The target was octanoyltransferase LipM from Mariniblastus fucicola.

Target sequence: MAIDQAILESTVASGRTTLRFYGWSPATLSLGYFQKVADRQSHSPSESCPIVRRASGGGAIVHDDELTYSLCVATKGSIAKANAGLYDLVHNAILAALSEQGIAAELYEAAPDQEVKASKADPFLCFERRAVGDIILDGAKVGGSAQRRLKNALIQHGSLLLSRSRFAPELPGLKELSGKPIDESRLIESISAKVADAMQVKFVIGELSTDELNRAAEVESERFGSESWLNKK

Starting nanobody, numbered sequentially along the chain: DVQLVESGGGVVQPGGSLRLSCVASGYTGSFDIMGWYRQAPGKEREKVAHINDRGRTYYADSAKGRFTISRDESKNTVYLQMNSLRPEDTAAYYCRAIGSRTLKSYWGQGTLVTVSS

A model of the two together, with the target as the first chain:
């Protein structure tokens, strides 16, 4: 989270597009911005996970055996159009890349409008929730993303569940649902190439600058790693 | 201006066959995925089959063994051969494609299939 914030701030100045793929060690429970810390007590399988709070909303995520990504871009013109276009762009890249490995995921489509829906409490876990455009395999959510802005920069970040976590045993991943091995390196290469082509950019392998590393450490200590941030809710 | 146009729907008796076609126009590239979805009245839209740009296919369990998807790259066209049709196959059938360069989803307007005695 702190690294993504540092890159987002750097994007405001540079206008550079940055795509990252990463994993989590150790397995970590991330709360959505508005979730209460006490709500974690309703999910005992993740009780031993380190806990953090995201700047984005939504439900809790158990980060374990997943492919996590972040894409930072400078926005031009309409922010609403940029948000919608980027969501579909990345999720369709993921669908196409999965199809190359024989995995037939789909994007979630809402049911036709029905009579007034009663308000219901959302499940604690983000991956037990549904939003239009979520990545679905055999009726289970295996991928989702969230967006956040800073000035003229946009970050989209998300998770693709590779396999079931022992800390969220109710959530199957691609391995359980497809019965197929996943070549993660090929997946990253395919998604990167598709996103680059669609955005008309050329990705090169890069590293965080010293300024970005220092800024990430500051943001970690002052925000995401602080008890006051975690306990805001 | 990309359009997907379905055709080949109609009314058939149980055990009958139909062949659906979907032609893409206004797109000057290939599609990474082309596929068929269906929606029965009061139900959510569901995937029936898809085929990717390398010819790899997927079928929903309800379609396996009865339906065959194929594509003609030279015409940007996808087909769904539906055999041994059952009343529960009655639905509006929608074509979907993901553009290789755009990474956008494109949807057709649908063609109605009715299976009844």
């Amino acid at each position: 989270m702190a690294i993504d914030q540092a890159i987002l701030e750097s994007t405001v100045a540079s206008g550079r597009t940055t795509l990252r793929f990463y994993g989590w060690s150790p397995a970590t429970l991330s709360l959505g911005y508005f979730q209460k810390v006490a709500d974690r007590q309703s999910h005992s399988p993740s009780e031993s996970c380190p806990i953090v709070r995201r700047a984005s909303g939504g439900g809790a995520i158990v980060h374990d055996d997943e492919l996590t990504y972040s894409l930072c871009v400078a926005t031009k013109g309409s922010i609403a159009k940029a948000n919608a276009g980027l969501y579909d762009l990345v999720h369709n890249a993921i669908l196409a890349a999965l199809s190359e490995q024989g995995i037939a995921a789909e994007l979630y489509e809402a049911a036709p409008d029905q009579e007034v829906k009663a308000s219901k409490a959302d499940p604690f876990l983000c991956f037990e929730r549904r939003a239009v455009g979520d990545i679905i395999l055999d009726g289970a959510k295996v991928g989702g993303s969230a967006q956040r802005r800073l000035k003229n920069a946009l970050i989209q970040h998300g998770s693709l569940l590779l396999s079931r976590s022992r800390f969220a045993p109710e959530l199957p991943g691609l391995k359980e649902l497809s019965g197929k091995p996943i070549d993660e390196s090929r997946l990253i290469e395919s998604i990167s190439a598709k996103v680059a082509d669609a955005m008309q950019v050329k990705f090169v392998i890069g590293e965080l600058s010293t300024d970005e590393l220092n800024r990430a450490a500051e943001v970690e200590s002052e925000r995401f790693g602080s008890e006051s941030w975690l306990n805001k809710k | 201006d990309v359009q997907l146009v379905e055709s080949g729907g109609g009314v058939v008796q149980p055990g009958g066959s139909l062949r659906l076609s979907c032609v893409a126009s206004g797109y000057t590239g290939s599609f990474d995925i082309m596929g068929w979805y269906r929606q029965a009245p009061g139900k959510e839209r569901e995937k029936v089959a898809h085929i990717n740009d390398r010819g790899r296919t997927y079928y929903a369990d309800s379609a396996k063994g009865r339906f065959t998807i194929s594509r003609d790259e030279s015409k940007n066209t996808v087909y769904l051969q539906m055999n041994s049709l059952r009343p529960e196959d009655t639905a509006a059938y929608y074509c979907r494609a993901i553009g290789s360069r755009t990474l956008k989803s494109y949807w057709g307007q649908g063609t109605l299939v009715t299976v009844s005695s």

All structures and changes in binding described here were computed predictions, not laboratory measurements.

The first mutant was R56S+Y58G+L103Y. In the binder's CDR2, Arg56 lay against target Gly102 and Tyr58 against target Ala104. In CDR3, Leu103 nestled among the target's helical residues Leu89, Asn92, Ala93, Lys194 and Ala198, its backbone hydrogen-bonded to Asn92. Predicted affinity was lower than for the starting design, and the mutant could not be placed reliably. Tyrosine may have been too large for the leucine's niche, though trimming CDR2 could also have mattered.

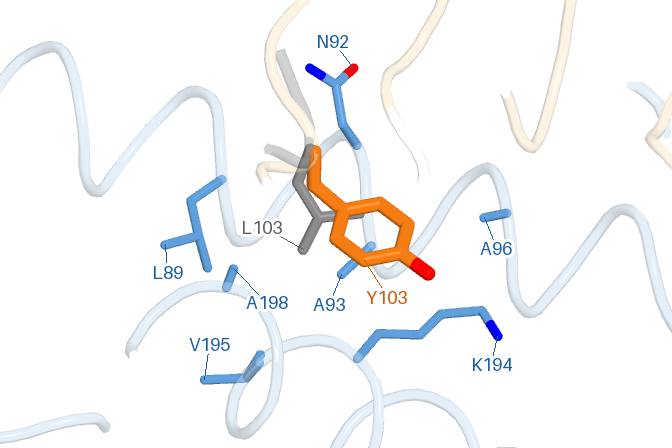
L103Y, with the old side chain gray, the new one orange and target residues, including Leu89, Asn92 and Ala198, blue. Each close-up shows one of several predicted models, with close polar atoms joined by dashes; the discussion ignores those that don't recur across predictions.

I33V+S100H+L103W changed the same leucine, along with CDR1 Ile33, which touched target Leu95 and Ser99, and CDR3 Ser100, which grazed target Asp197. It underperformed the starting design in silico. No dependable binding mode emerged, but tryptophan would plausibly have crowded the helices around Leu103.

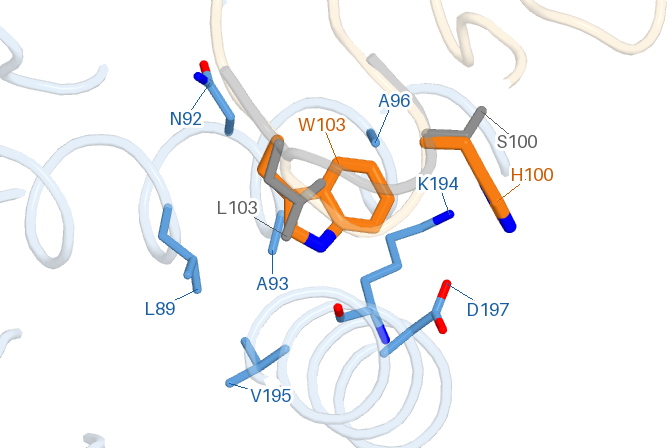
L103W and S100H near target Leu89, Asn92, Lys194 and Asp197.

Next came D32P+R96D+I98V. CDR1 Asp32 touched target Ala96 and formed a salt bridge with Lys194. In CDR3, Ile98 rested on target Asn92 and Leu95, while Arg96 brushed those residues and Leu107. The mutant was predicted to bind more weakly than the start, and its position was uncertain. Losing the salt bridge, reversing a charge or shortening the isoleucine could each have contributed.

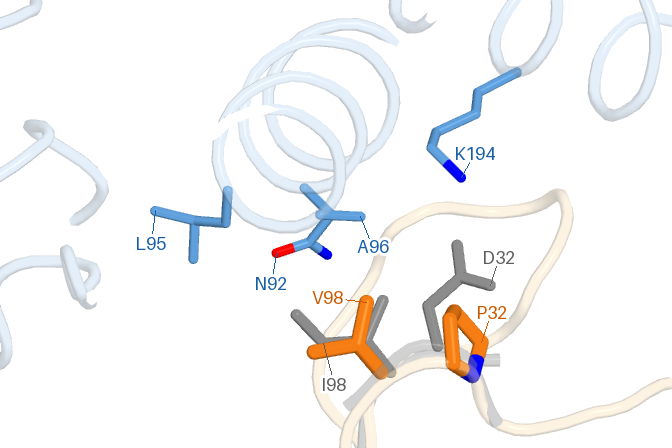
I98V and D32P with target Asn92, Leu95, Ala96 and Lys194.

N52L+R56H+R101N replaced CDR2 Asn52, which hydrogen-bonded to both the backbone and side chain of target Ser99, as well as Arg56 beside target Gly102 and CDR3 Arg101 at the fringe of target Asp197 and Ala198. The result was a predicted loss against the start. There was no trustworthy complex to inspect, but a leucine side chain cannot make those hydrogen bonds, which was one likely cost.

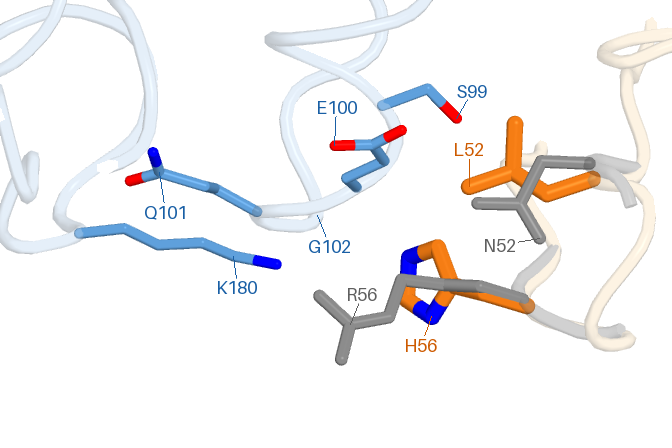
R56H and N52L beside target Ser99, Glu100 and Gly102.

In R54K+R96K+L103R, lysines replaced CDR2 Arg54, which had no steady partner, and the lightly engaged Arg96, while arginine replaced Leu103 between the target helices. This mutant also underperformed the start in silico, without settling into a clear orientation. I suspected the charge introduced into a largely nonpolar niche, although that substitution was not tested alone.

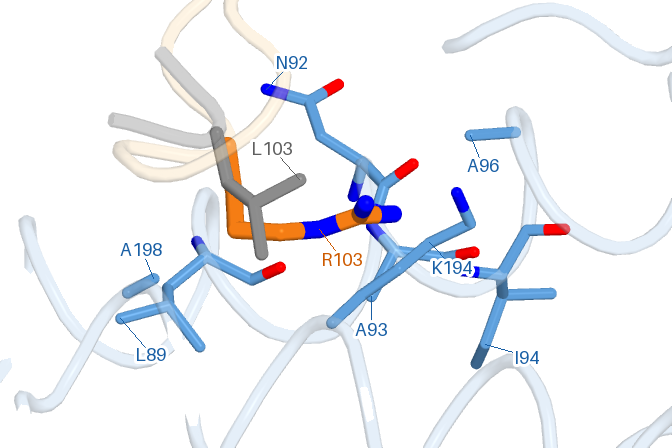
L103R among target Leu89, Asn92, Ala93, Lys194 and Ala198.

D32Y+T102D+S105L altered Asp32, the partner of target Lys194, and two CDR3 residues: Thr102, which skimmed target Ala198, and Ser105, which hydrogen-bonded to target Asn92. Predicted affinity was far higher, and this became the best design so far. Tyr32 lay against target Ala96 and Lys194, Asp102 stayed peripheral, and Leu105 lightly touched target Asn92 and Leu107. In the binder's framework, Tyr37 gained packing and a hydrogen bond with target Glu106, and Lys47 exchanged packing for a salt bridge to that glutamate. Binder Ile33 lost contact with target Leu95, as did binder Trp107 with target Glu109. An aromatic ring over alanine and the lysine's aliphatic stem may have been worth more than the old exposed salt bridge, but the credit belonged to the three substitutions together.

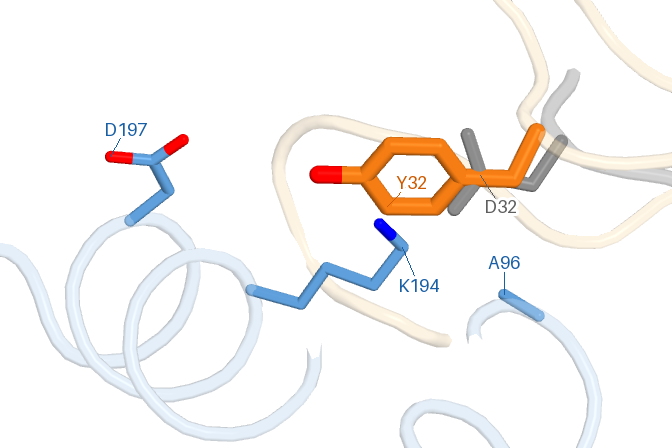
D32Y with target Ala96, Lys194 and Asp197.

On that background, R54K+I98L+K104R changed the unpartnered Arg54, Ile98 on target Asn92 and Leu95, and CDR3 Lys104, which just reached Asn92. The mutant was predicted to bind more tightly, and all three substitutions were carried forward. Lys54 formed a salt bridge with target Glu100. Leu98 kept only the contact with target Asn92, Leu105 now settled against that residue too, and Arg104 remained marginal. The new charge pair was a plausible contributor, though R54K had earlier failed to offset R96K+L103R.

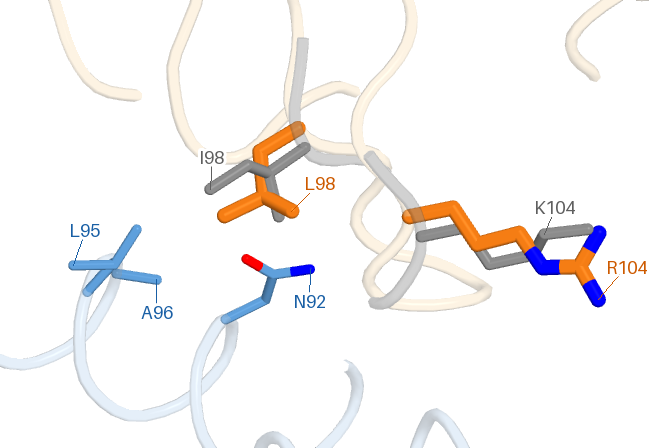
I98L and K104R near target Asn92, Leu95 and Ala96.

Y32K+R96Y+L103I replaced Tyr32 on target Ala96 and Lys194, Arg96, by now salt-bridged to target Glu106, and Leu103 in its niche. A large predicted loss followed, with no convincing placement. Lysine would have faced a like charge, tyrosine could not preserve the salt bridge, and β-branched isoleucine may have fitted poorly.

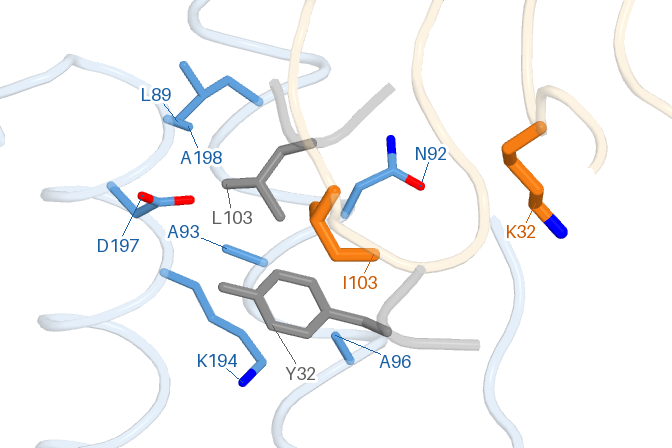
L103I and Y32K with target Leu89, Asn92, Ala96 and Lys194.

Y32L+R101K+L105I revisited Tyr32, together with Arg101 near target Asp197 and Ala198, and Leu105 on target Asn92. It was predicted to bind more weakly than the best design so far. Each new side chain kept its predecessor's partners, so the contacts did not explain the difference.

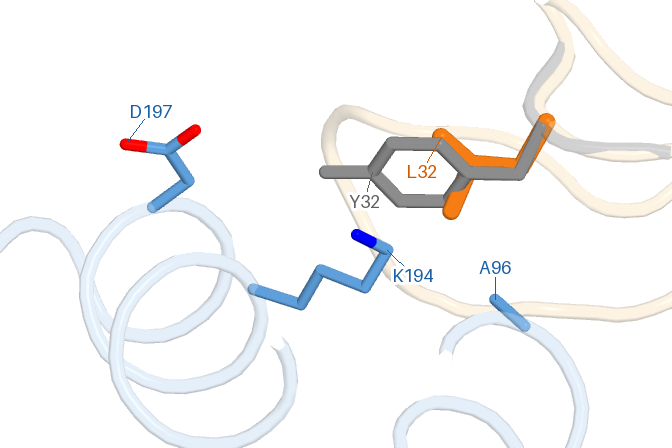
Y32L beside target Ala96, Lys194 and Asp197.

R56N+L98N+R101Y changed Leu98 on target Asn92, the peripheral Arg101, and Arg56. The latter now lay along target Glu100, Gln101 and Gly102, hydrogen-bonding to the Glu100 backbone but sitting close to the positive charge of target Lys180. Predicted affinity was far lower, and the complex was poorly defined. A small polar residue at binder position 98 may have given up useful packing, although the other substitutions could have shared the blame.

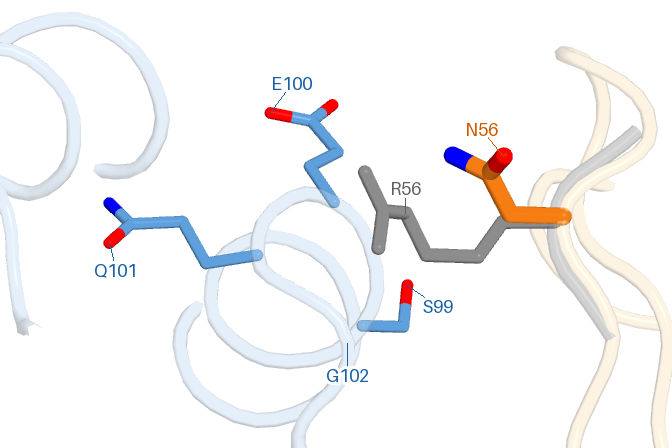
R56N alongside target Ser99, Glu100, Gln101 and Gly102.

Y32P+R101S+R104Y exchanged the tyrosine over target Ala96 and Lys194 and two binder arginines with only glancing contacts. The mutant underperformed badly in silico and had no reliable docking geometry. Proline, present at position 32 in an earlier predicted loss as well, may have distorted CDR1 besides removing the ring.

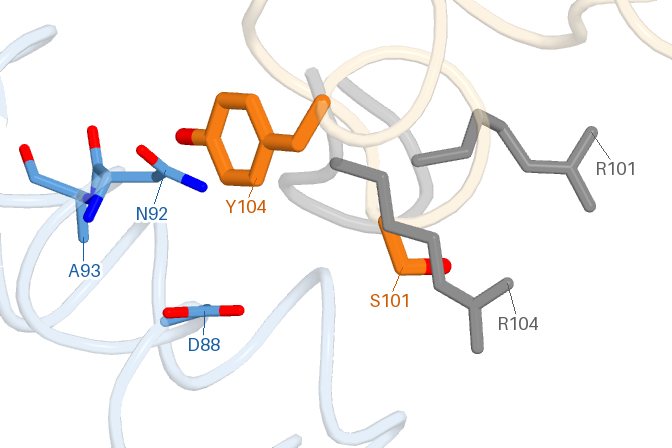
R104Y and R101S with target Asp88, Asn92 and Ala93.

R101N was then made alone, at a residue that only skirted target Asp197 and Ala198. Predicted affinity was lower. Asn101 made the same faint contacts, while binder Lys54 lost its packing against target Glu100. Arginine may have offered a longer-range attraction to Asp197, but the local contacts gave no clear explanation.

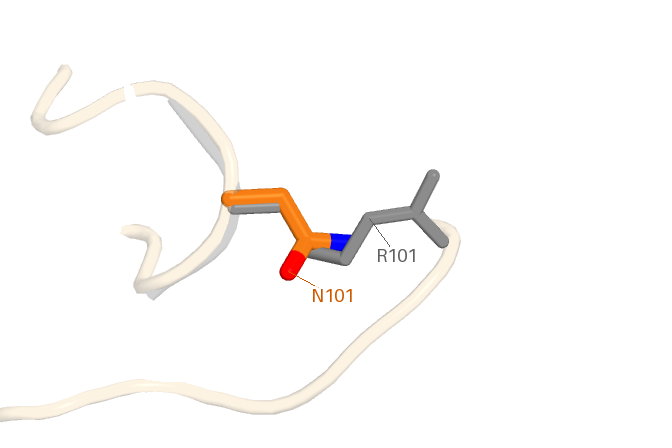
R101N, with no target residue close enough to be drawn.

Y58N+L98F+L105A replaced Tyr58 on target Ala104 and both Leu98 and Leu105 on target Asn92. It was predicted to bind much more weakly, and its arrangement on the target was unresolved. Enlarging one leucine while shrinking the other may have spoiled the fit against the helix, perhaps compounded by losing the CDR2 ring.

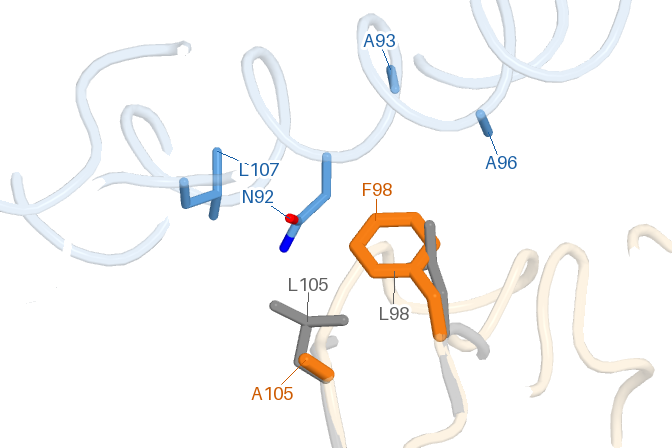
L98F and L105A near target Asn92, Ala93, Ala96 and Leu107.

R56E reversed the charge of the arginine that ran along target Glu100 to Gly102, near Lys180. This single substitution outperformed the best design so far in silico and was kept. Glu56 merely brushed target Ser99 and Glu100, giving up the arginine's packing and hydrogen bond. Relief of repulsion from target Lys180 probably outweighed those contacts. Serine, histidine and asparagine should also have eased it, but each had come with other substitutions that could have masked a benefit.

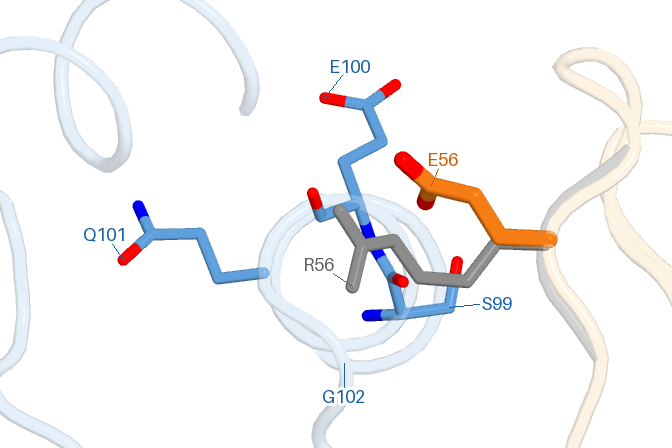
R56E beside target Ser99, Glu100, Gln101 and Gly102.

Y58E+L98I+L105R again changed the tyrosine on target Ala104 and the leucine pair on target Asn92. The predicted loss was large, and no credible complex was obtained. Isoleucine had been tolerated at position 98 before, so I suspected the exchange of packing side chains for charged ones at binder positions 58 and 105.

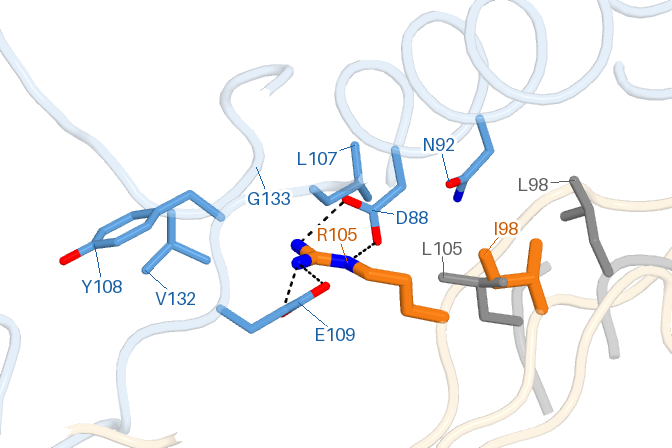
L105R and L98I with target Asp88, Asn92, Leu107 and Glu109.

The best design overall was D32Y+R54K+R56E+I98L+T102D+K104R+S105L, with a predicted affinity far higher than the start's and a confidently modelled interface.

Final sequence: DVQLVESGGGVVQPGGSLRLSCVASGYTGSFYIMGWYRQAPGKEREKVAHINDKGETYYADSAKGRFTISRDESKNTVYLQMNSLRPEDTAAYYCRALGSRDLRLYWGQGTLVTVSS

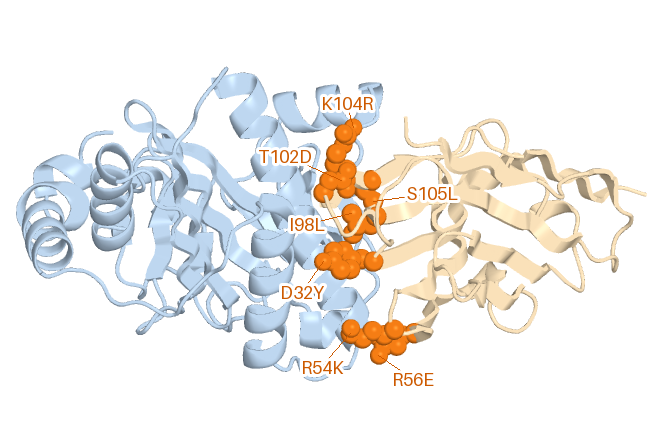
The whole final complex, with the target pale blue, the binder pale orange and side chains that differ from the start as orange spheres.

Taken together, the predictions favored a binder that covered the target's helices with well-fitted, largely nonpolar side chains: Leu103 in the niche bounded by target Leu89, Ala93, Lys194 and Ala198, Leu98 and Leu105 against target Asn92, and Tyr32 over target Ala96 and Lys194. Beside these, binder Ile33 and the hydrogen-bonding Asn52 held target Ser99, while the rings of His50 and Tyr58 covered target Ala104. The target's glutamates were met by basic or hydrogen-bonding binder residues: Glu106 by Tyr37, Lys47 and Arg96, Glu109 by Arg45, and Glu100 by Lys54, which in the final model retained packing but no salt bridge.

The cleanest predicted preferences, from single substitutions, were for glutamate over arginine at binder position 56 and arginine over asparagine at 101. More tentatively, because the substitutions came in groups, the predictions argued against aromatic, charged or β-branched residues at 103, proline or lysine at 32, removing Asn52's hydrogen bonds, and replacing the packing residues at 58, 98 and 105 with small or charged ones.